# Side-chain swaps in a minibinder against a plasmid-related protein

The target is a plasmid-related protein from Gammaproteobacteria.

Target sequence: MVPAGRVIVAADPTMSEWFESRAWIWLHYAVVKLGRGELFEAIGMLSFFREQVLGPMLYRRANLPQRGVRRIELHGIDPDGLLASTLATHDRDSVSMAIRMAVDAYIDLRADALPENIADDVALRAVLAMLKEYSERG

Starting minibinder sequence: KITVKEVNKVLAKGDAILVDAQRFGDITLSKKQEKDLQKAIKDLAAKYLAGKITKEDMEKFGNEADELNESLKKSAQ

Computed backbone of the complex, before any changes:
Amino acid sequence: MVPAGRVIVAADPTMSEWFESRAWIWLHYAVVKLGRGELFEAIGMLSFFREQVLGPMLYRRANLPQRGVRRIELHGIDPDGLLASTLATHDRDSVSMAIRMAVDAYIDLRADALPENIADDVALRAVLAMLKEYSERG
Amino acid sequence: KITVKEVNKVLAKGDAILVDAQRFGDITLSKKQEKDLQKAIKDLAAKYLAGKITKEDMEKFGNEADELNESLKKSAQ
């Protein structure tokens, strides 16, 4: 039995696979740039990640047609401030924290419609391990 | 023996190709090329996390990434 008017699952499994196949590579790219001191590149990737992944996932959670990050504030669909938590200044510690917050936000939003390949989540563990190595000051 | 810095340097070759295609649009990858590279990156990272990565694994990955880059340059001509 499916509720009237909202019969389709807000989550499209194809969309979840699209996110999962890309998110960890993009986050790993950000970690690599952090490790090389390329903070502008890491910040740029975080912006791209918000636009291509986190924003669309927030719209999906709200059951609205996705628009990247456009009008997120006006629709009130990020009540927990997931996007704001991924903002960084040009500082290694700030960028490191922002990447960690992006990982956490993705895992939170991914739970709405888990991708089929989640059980093989080696990429997540690789990102976290490598982020830990680069986020320490010394 | 093999450090996270060494592994990340090699993995970065693959990341760069994917990001150039997916974010910047500087190159075009076929669906097969994209999937194979995504899998190769995941597989190398998995070996590192398991403590089973070898210098040969890293050289093979690096060579395959270099070959893909060369192929993409010829296709762009």

Every structure here is modeled, and every verdict on binding is a prediction drawn from that model rather than a measurement.

## Arg23 to Leu

Q: The starting design is our first template, the best design so far, against which each mutant is judged. Its Arg23, in helix 1, lies against the target's Gly44, Met45 and Phe48. What does leucine do there?

A: The swap is predicted to be very harmful, and the mutant has no reliable pose. Leucine suits greasy neighbors, but it may lack the reach or charge this site needs.

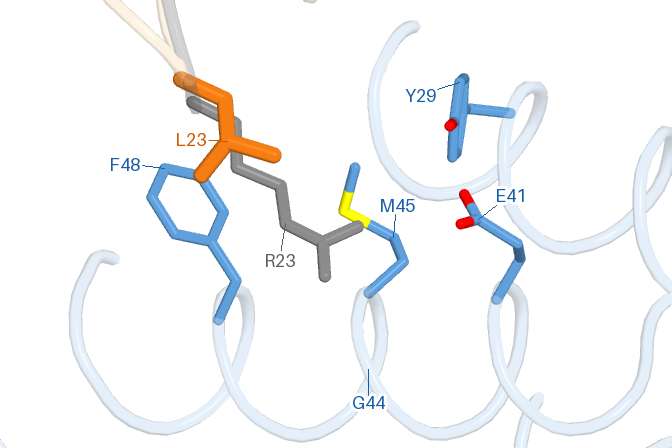
Arg23 to Leu, with the old side chain in gray, the new one in orange, and target residues including Gly44, Met45 and Phe48 in blue. Only one of the repeated predictions is pictured each time, with dashes for its possible hydrogen bonds; only those that persist from model to model count as bonds in the text.

## Val4 to Phe

Q: Val4, early in binder helix 1, touches the target's Met130 and Glu133. How does an aromatic ring compare?

A: It is predicted to be harmless, with no real gain, so valine stays. Phenylalanine keeps both contacts and adds target Ala129, which suggests spare room that is worth little to fill.

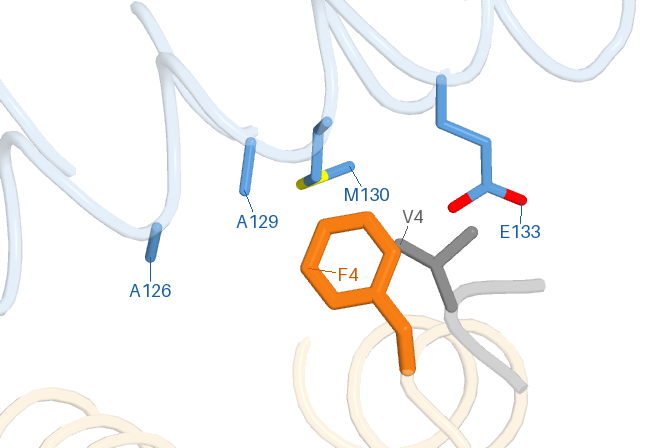
Val4 to Phe, beside target Ala129, Met130 and Glu133.

## Leu49 to Phe

Q: In binder helix 2, Leu49 rests on the target's Val122, Arg125 and Ala126. What if the ring goes here?

A: Here the prediction is severe harm. The mutant cannot be placed with confidence, perhaps because a broad, rigid ring does not fit where leucine does.

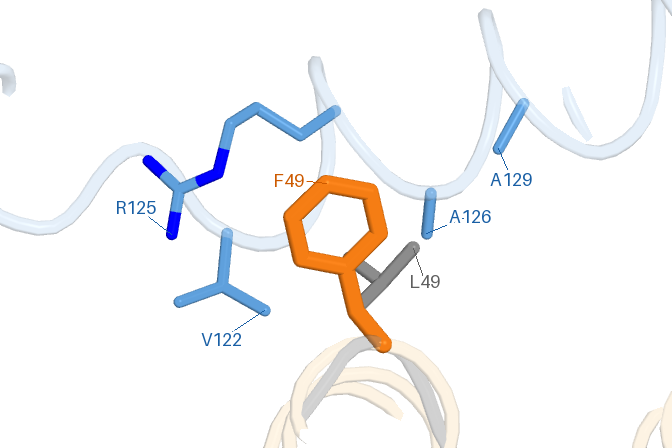
Leu49 to Phe, laid onto the template's pose, with target Val122, Arg125 and Ala126.

## Val4 to Ile

Q: Return to the binder's Val4, against target Met130 and Glu133. Does the extra carbon of isoleucine matter?

A: The swap comes out as harmless in the model, and the template is unchanged. Isoleucine meets the same two residues, so this position seems tolerant of different hydrophobic shapes.

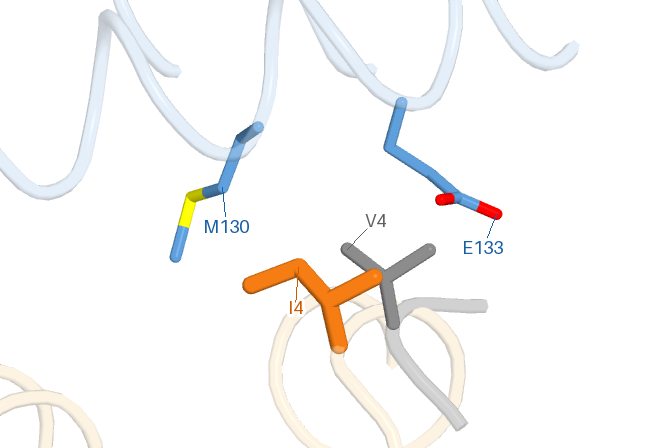
Val4 to Ile, next to target Met130 and Glu133.

## Val19 to Ala

Q: Val19 in binder helix 1 nestles against the target's Tyr29 and Met45. What follows from trimming it to alanine?

A: Trimming is predicted to be highly harmful, leaving no convincing bound arrangement. A lone methyl group probably cannot fill the space between these two large side chains.

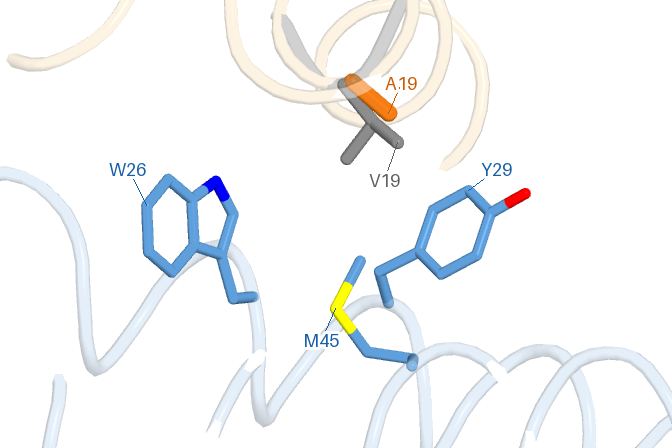
Val19 to Ala, overlaid on the template's pose, with target Trp26, Tyr29 and Met45.

## Asp15 to Phe

Q: Asp15, midway along binder helix 1, hydrogen-bonds to target His28 and touches both it and Tyr29. How does phenylalanine fare among these rings?

A: It is predicted to be very harmful. The new ring contacts target Ile25, His28, Tyr29 and Val32, but the hydrogen bond to His28 is gone. Broader contact apparently cannot replace a small polar partner, even though binder Arg23 and Gln38 gain bonds to the target's backbone.

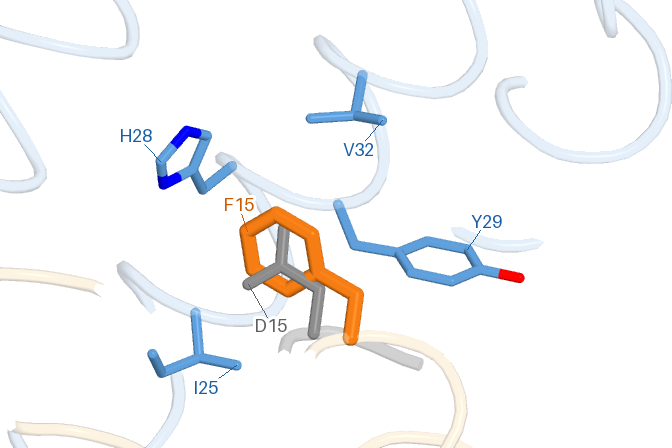
Asp15 to Phe, among target Ile25, His28, Tyr29 and Val32.

## Ala12 to Ile

Q: Ala12 in binder helix 1 touches only the target's Val32. What happens when it grows to isoleucine?

A: This swap is predicted to be helpful, and the mutant becomes the template. Ile12 reaches target Tyr29 as well as Val32, probably covering hydrophobic surface that alanine leaves open. Binder Asp15 and Arg23 also gain hydrogen bonds to the backbone of target Tyr29 and Gly44, respectively.

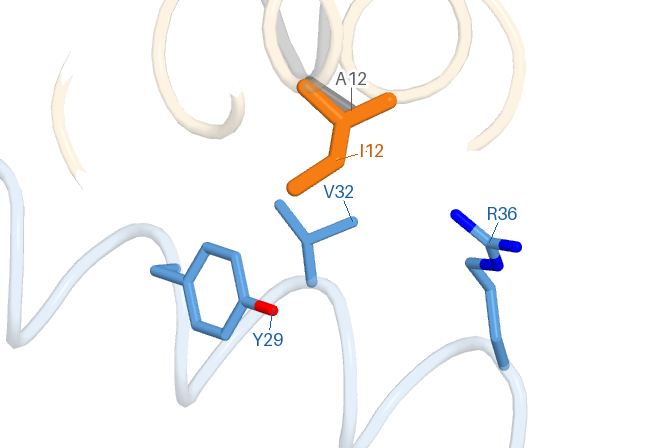
Ala12 to Ile, with target Tyr29, Val32 and Arg36.

## Arg23 to Tyr

Q: The binder's Arg23 now bonds to the backbone of target Gly44 while leaning on Met45 and Phe48. Can tyrosine take its place?

A: The model finds this strongly harmful. Tyrosine keeps Met45 and Phe48 but drops Gly44, and the binder shifts, losing contacts as distant as that of its Val4 with target Tyr134. Together with the leucine mutant, this suggests that hydrophobic bulk is no substitute for arginine's long, flexible, charged chain.

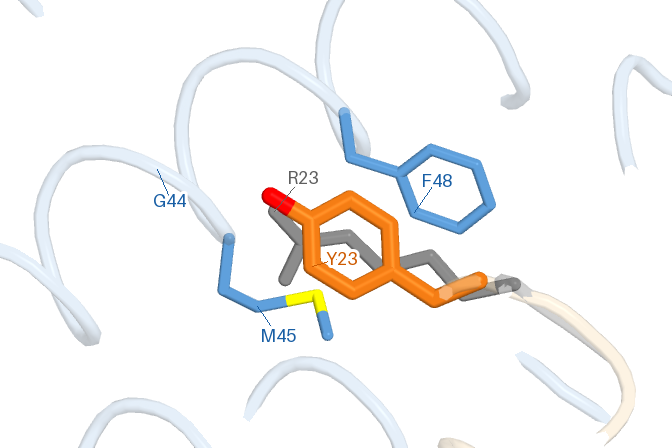
Arg23 to Tyr, near target Gly44, Met45 and Phe48.

## Asn8 to Glu

Q: Asn8 in binder helix 1 hydrogen-bonds to the target's His28 and Tyr134 and touches Val32 and Met130. What does a longer, acidic side chain do?

A: Glutamate is predicted to be very harmful. It retains Tyr134 and Val32 but loses His28 and Met130. Asparagine's short amide can both donate and accept hydrogen bonds, which may be what lets it link two target residues.

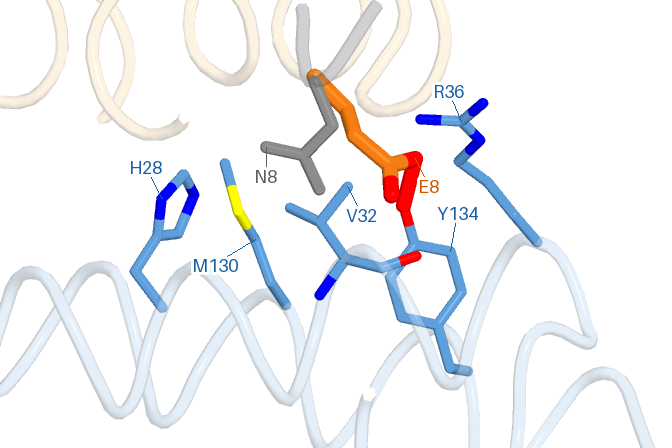
Asn8 to Glu, with target His28, Val32, Met130 and Tyr134.

## Lys5 to Met

Q: Lys5 in binder helix 1 only grazes the target's Tyr134. Does methionine make a difference?

A: Yes, the swap is predicted to be harmful. Methionine merely brushes target Tyr134 and Arg137, and such faint contacts do not explain the result.

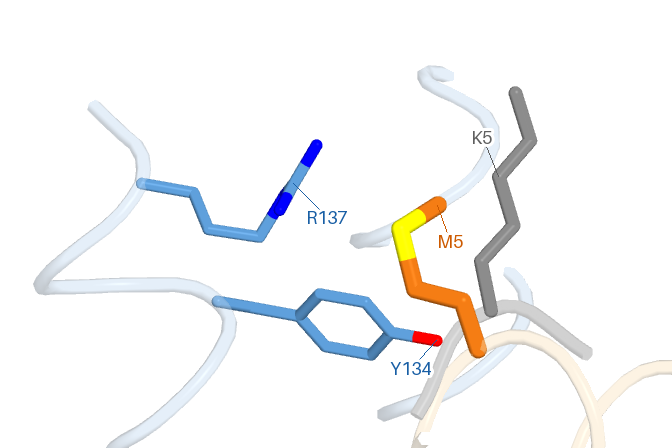
Lys5 to Met, near target Tyr134 and Arg137.

## Val7 to Tyr

Q: Val7 in binder helix 1 scarcely reaches the target's Met130. What comes of extending it to tyrosine?

A: The predicted effect is severely harmful. Tyrosine does settle on Met130, but binder Asp15 loses its bond to the backbone of target Tyr29, and binder Ile41 and Lys42 trade target Ile25 and Val122 for Trp24. The ring may win its contact by disturbing the fit elsewhere.

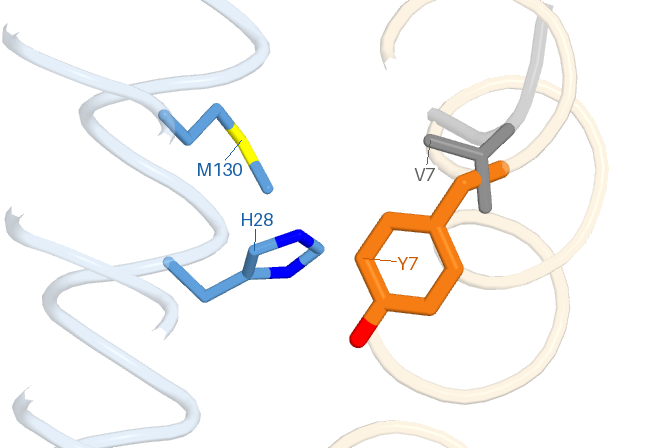
Val7 to Tyr, beside target His28 and Met130.

## Ala45 to Phe

Q: Ala45 in binder helix 2 makes only glancing contact with the target's Ala126. What comes of extending it to phenylalanine?

A: The ring is predicted to be helpful, and it joins Ile12 in the template. Phe45 lies against target His28, Ala123 and Ala126, probably filling a gap between two target helices. Elsewhere, binder Lys42 exchanges its salt bridge with target Asp120 for a bond to the backbone of Glu20, and binder Arg23 now touches target Gly44 without a hydrogen bond.

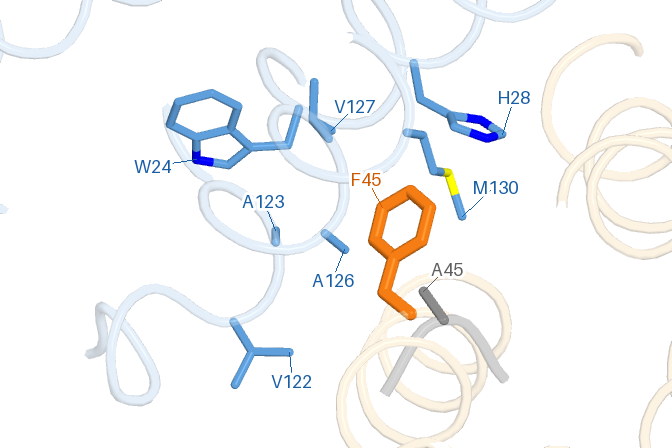
Ala45 to Phe, among target residues including Trp24, His28, Ala123 and Ala126.

## Glu34 to Pro

Q: Glu34 in binder helix 2 forms a salt bridge with the target's Arg22. How does proline behave there?

A: Proline is predicted to be very harmful, and no dependable pose emerges. It removes the charge, but it also lacks the backbone NH that helps hold a helix together. This mutant alone cannot separate the two effects.

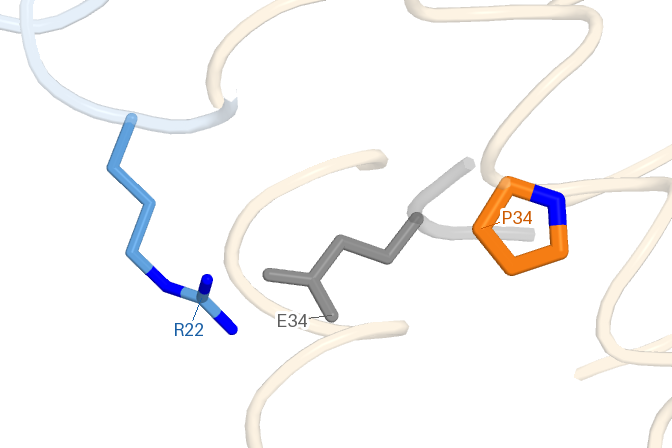
Glu34 to Pro, with target Arg22.

## Glu34 to Val

Q: Suppose the binder's Glu34, paired with target Arg22, becomes valine instead. What then?

A: Valine is predicted to be harmless, though no better, so the template keeps glutamate. The new residue has no lasting contact with the target. The salt bridge therefore looks dispensable, and proline's damage more likely comes from its effect on the helix.

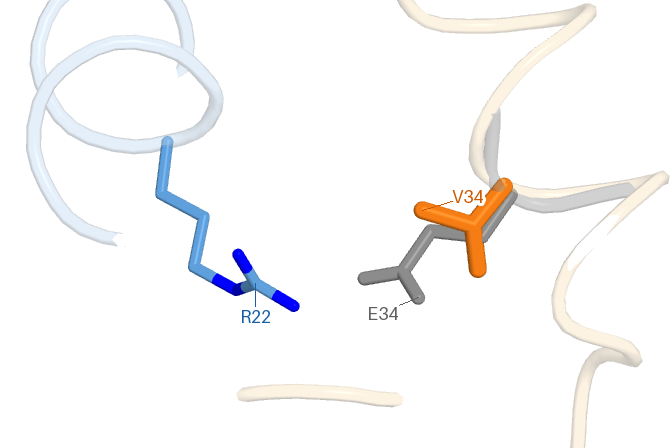
Glu34 to Val, with target Arg22.

## Val19 to Pro

Q: The binder's Val19 sits on target Tyr29 and Met45. How does proline, similar in size, compare?

A: A highly harmful result is predicted. Proline keeps both contacts and adds target Trp26, yet binder Gln22 loses its hydrogen bond to Trp26, and binder Arg23 leaves target Gly44 and Met45. Distortion of helix 1 plausibly misplaces the next turn.

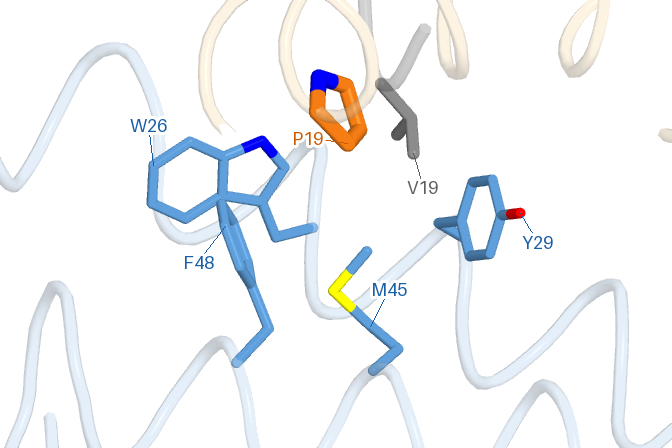
Val19 to Pro, among target Trp26, Tyr29, Met45 and Phe48.

## Leu11 to Ser

Q: Leu11 in binder helix 1 leans on the target's His28. What does a small polar residue do in its place?

A: Serine is predicted to be very harmful. It makes no consistent target contact, and the binder adopts a different pose. Leucine's hydrophobic bulk may be needed to seat the helix over His28.

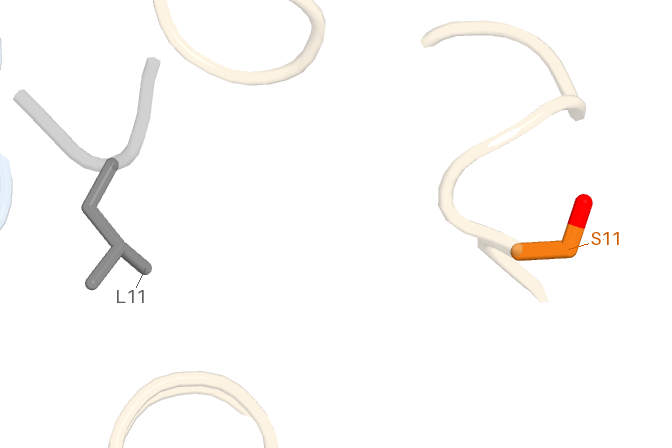
Leu11 to Ser, with the old binder laid onto the new pose and no target residue close enough to draw.

## Asp15 to His

Q: The binder's Asp15 hydrogen-bonds to target His28 and to the backbone of Tyr29, a residue it also rests on. Can histidine do this job?

A: The model rates the swap as harmful. Histidine still bonds to His28 and touches target Trp24, Ile25, His28 and Tyr29, but its backbone bond goes to Ile25. Binder Arg23, Gln38 and Lys42 each lose a contact. As with phenylalanine, a ring seems to fit less well than compact aspartate, although the retained His28 bond may limit the harm.

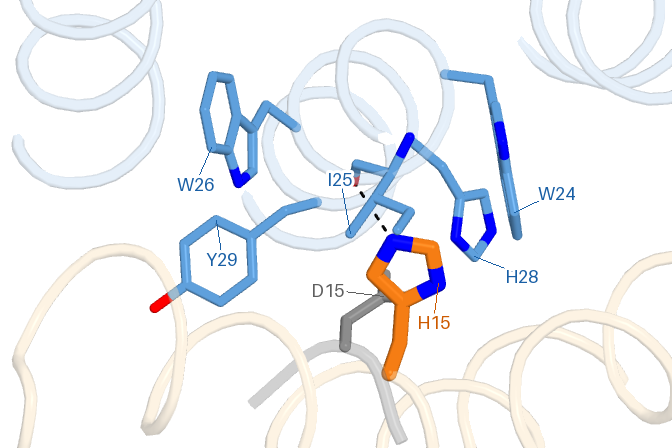
Asp15 to His, with target Trp24, Ile25, His28 and Tyr29.

## Asn8 to Met

Q: The binder's Asn8 bonds to target His28 and Tyr134 and touches Val32. What if it becomes hydrophobic methionine?

A: This is predicted to be strongly harmful, so asparagine stays. Methionine contacts target Val32 and Met130 but makes neither hydrogen bond, and binder Asp15 loses its hold on target Tyr29. Glutamate also gives up His28, which points to that bond as important.

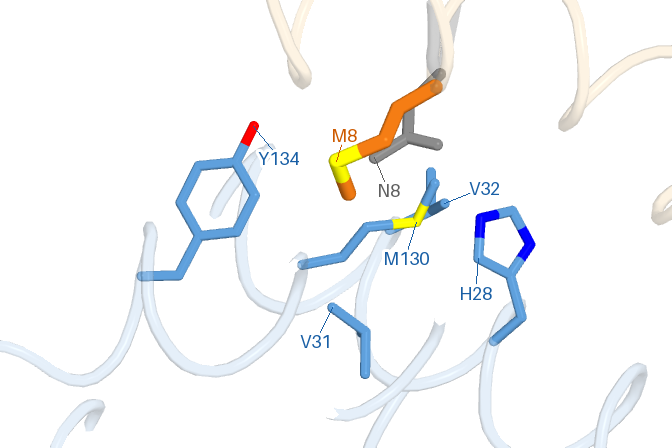
Asn8 to Met, with target His28, Val32, Met130 and Tyr134.

## What this target wants from a binder

The best design carries two swaps, Ala12 to Ile and Ala45 to Phe. It is predicted to bind far better than the starting design, and its interface is modeled with confidence.

Final sequence: KITVKEVNKVLIKGDAILVDAQRFGDITLSKKQEKDLQKAIKDLFAKYLAGKITKEDMEKFGNEADELNESLKKSAQ

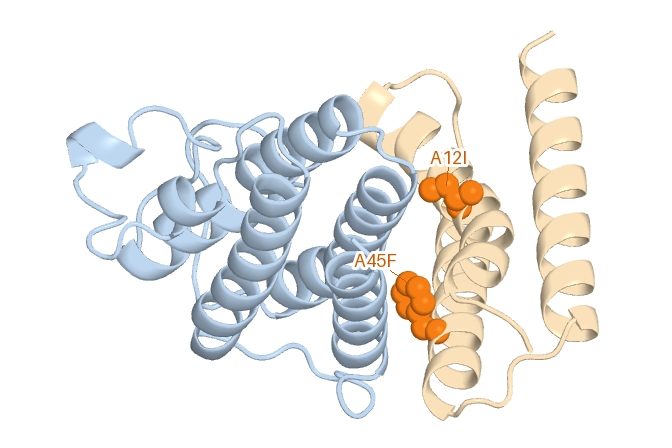
The whole final complex, with the target in pale blue, the binder in pale orange, and the changed side chains Ile12 and Phe45 as orange spheres.

The predictions favor a binder that surrounds the target's His28 with both polar and hydrophobic partners. On the binder, short Asn8 and Asp15 supply the hydrogen bonds, while Leu11 and aromatic Phe45 supply the packing. Branched hydrophobic residues suit binder positions 12 and 19, which together cover target Tyr29, Val32 and Met45. Arginine is preferred at binder position 23, beside target Met45 and Phe48, and leucine at 49, beside target Val122 and Ala126.

There is more freedom at binder position 4, which accepts larger hydrophobic residues, and at 34, where the salt bridge appears optional. Lysine is favored over methionine at binder position 5, for no evident reason.

The predictions argue against proline within the binder's helices, shrinking Leu11 or Val19, replacing Asn8 or Asp15 with larger side chains, and putting rings at 7, 23 or 49. Added bulk is favored where a small residue seems to face unfilled space, as at 12 and 45, but extra contact alone does not promise better predicted binding.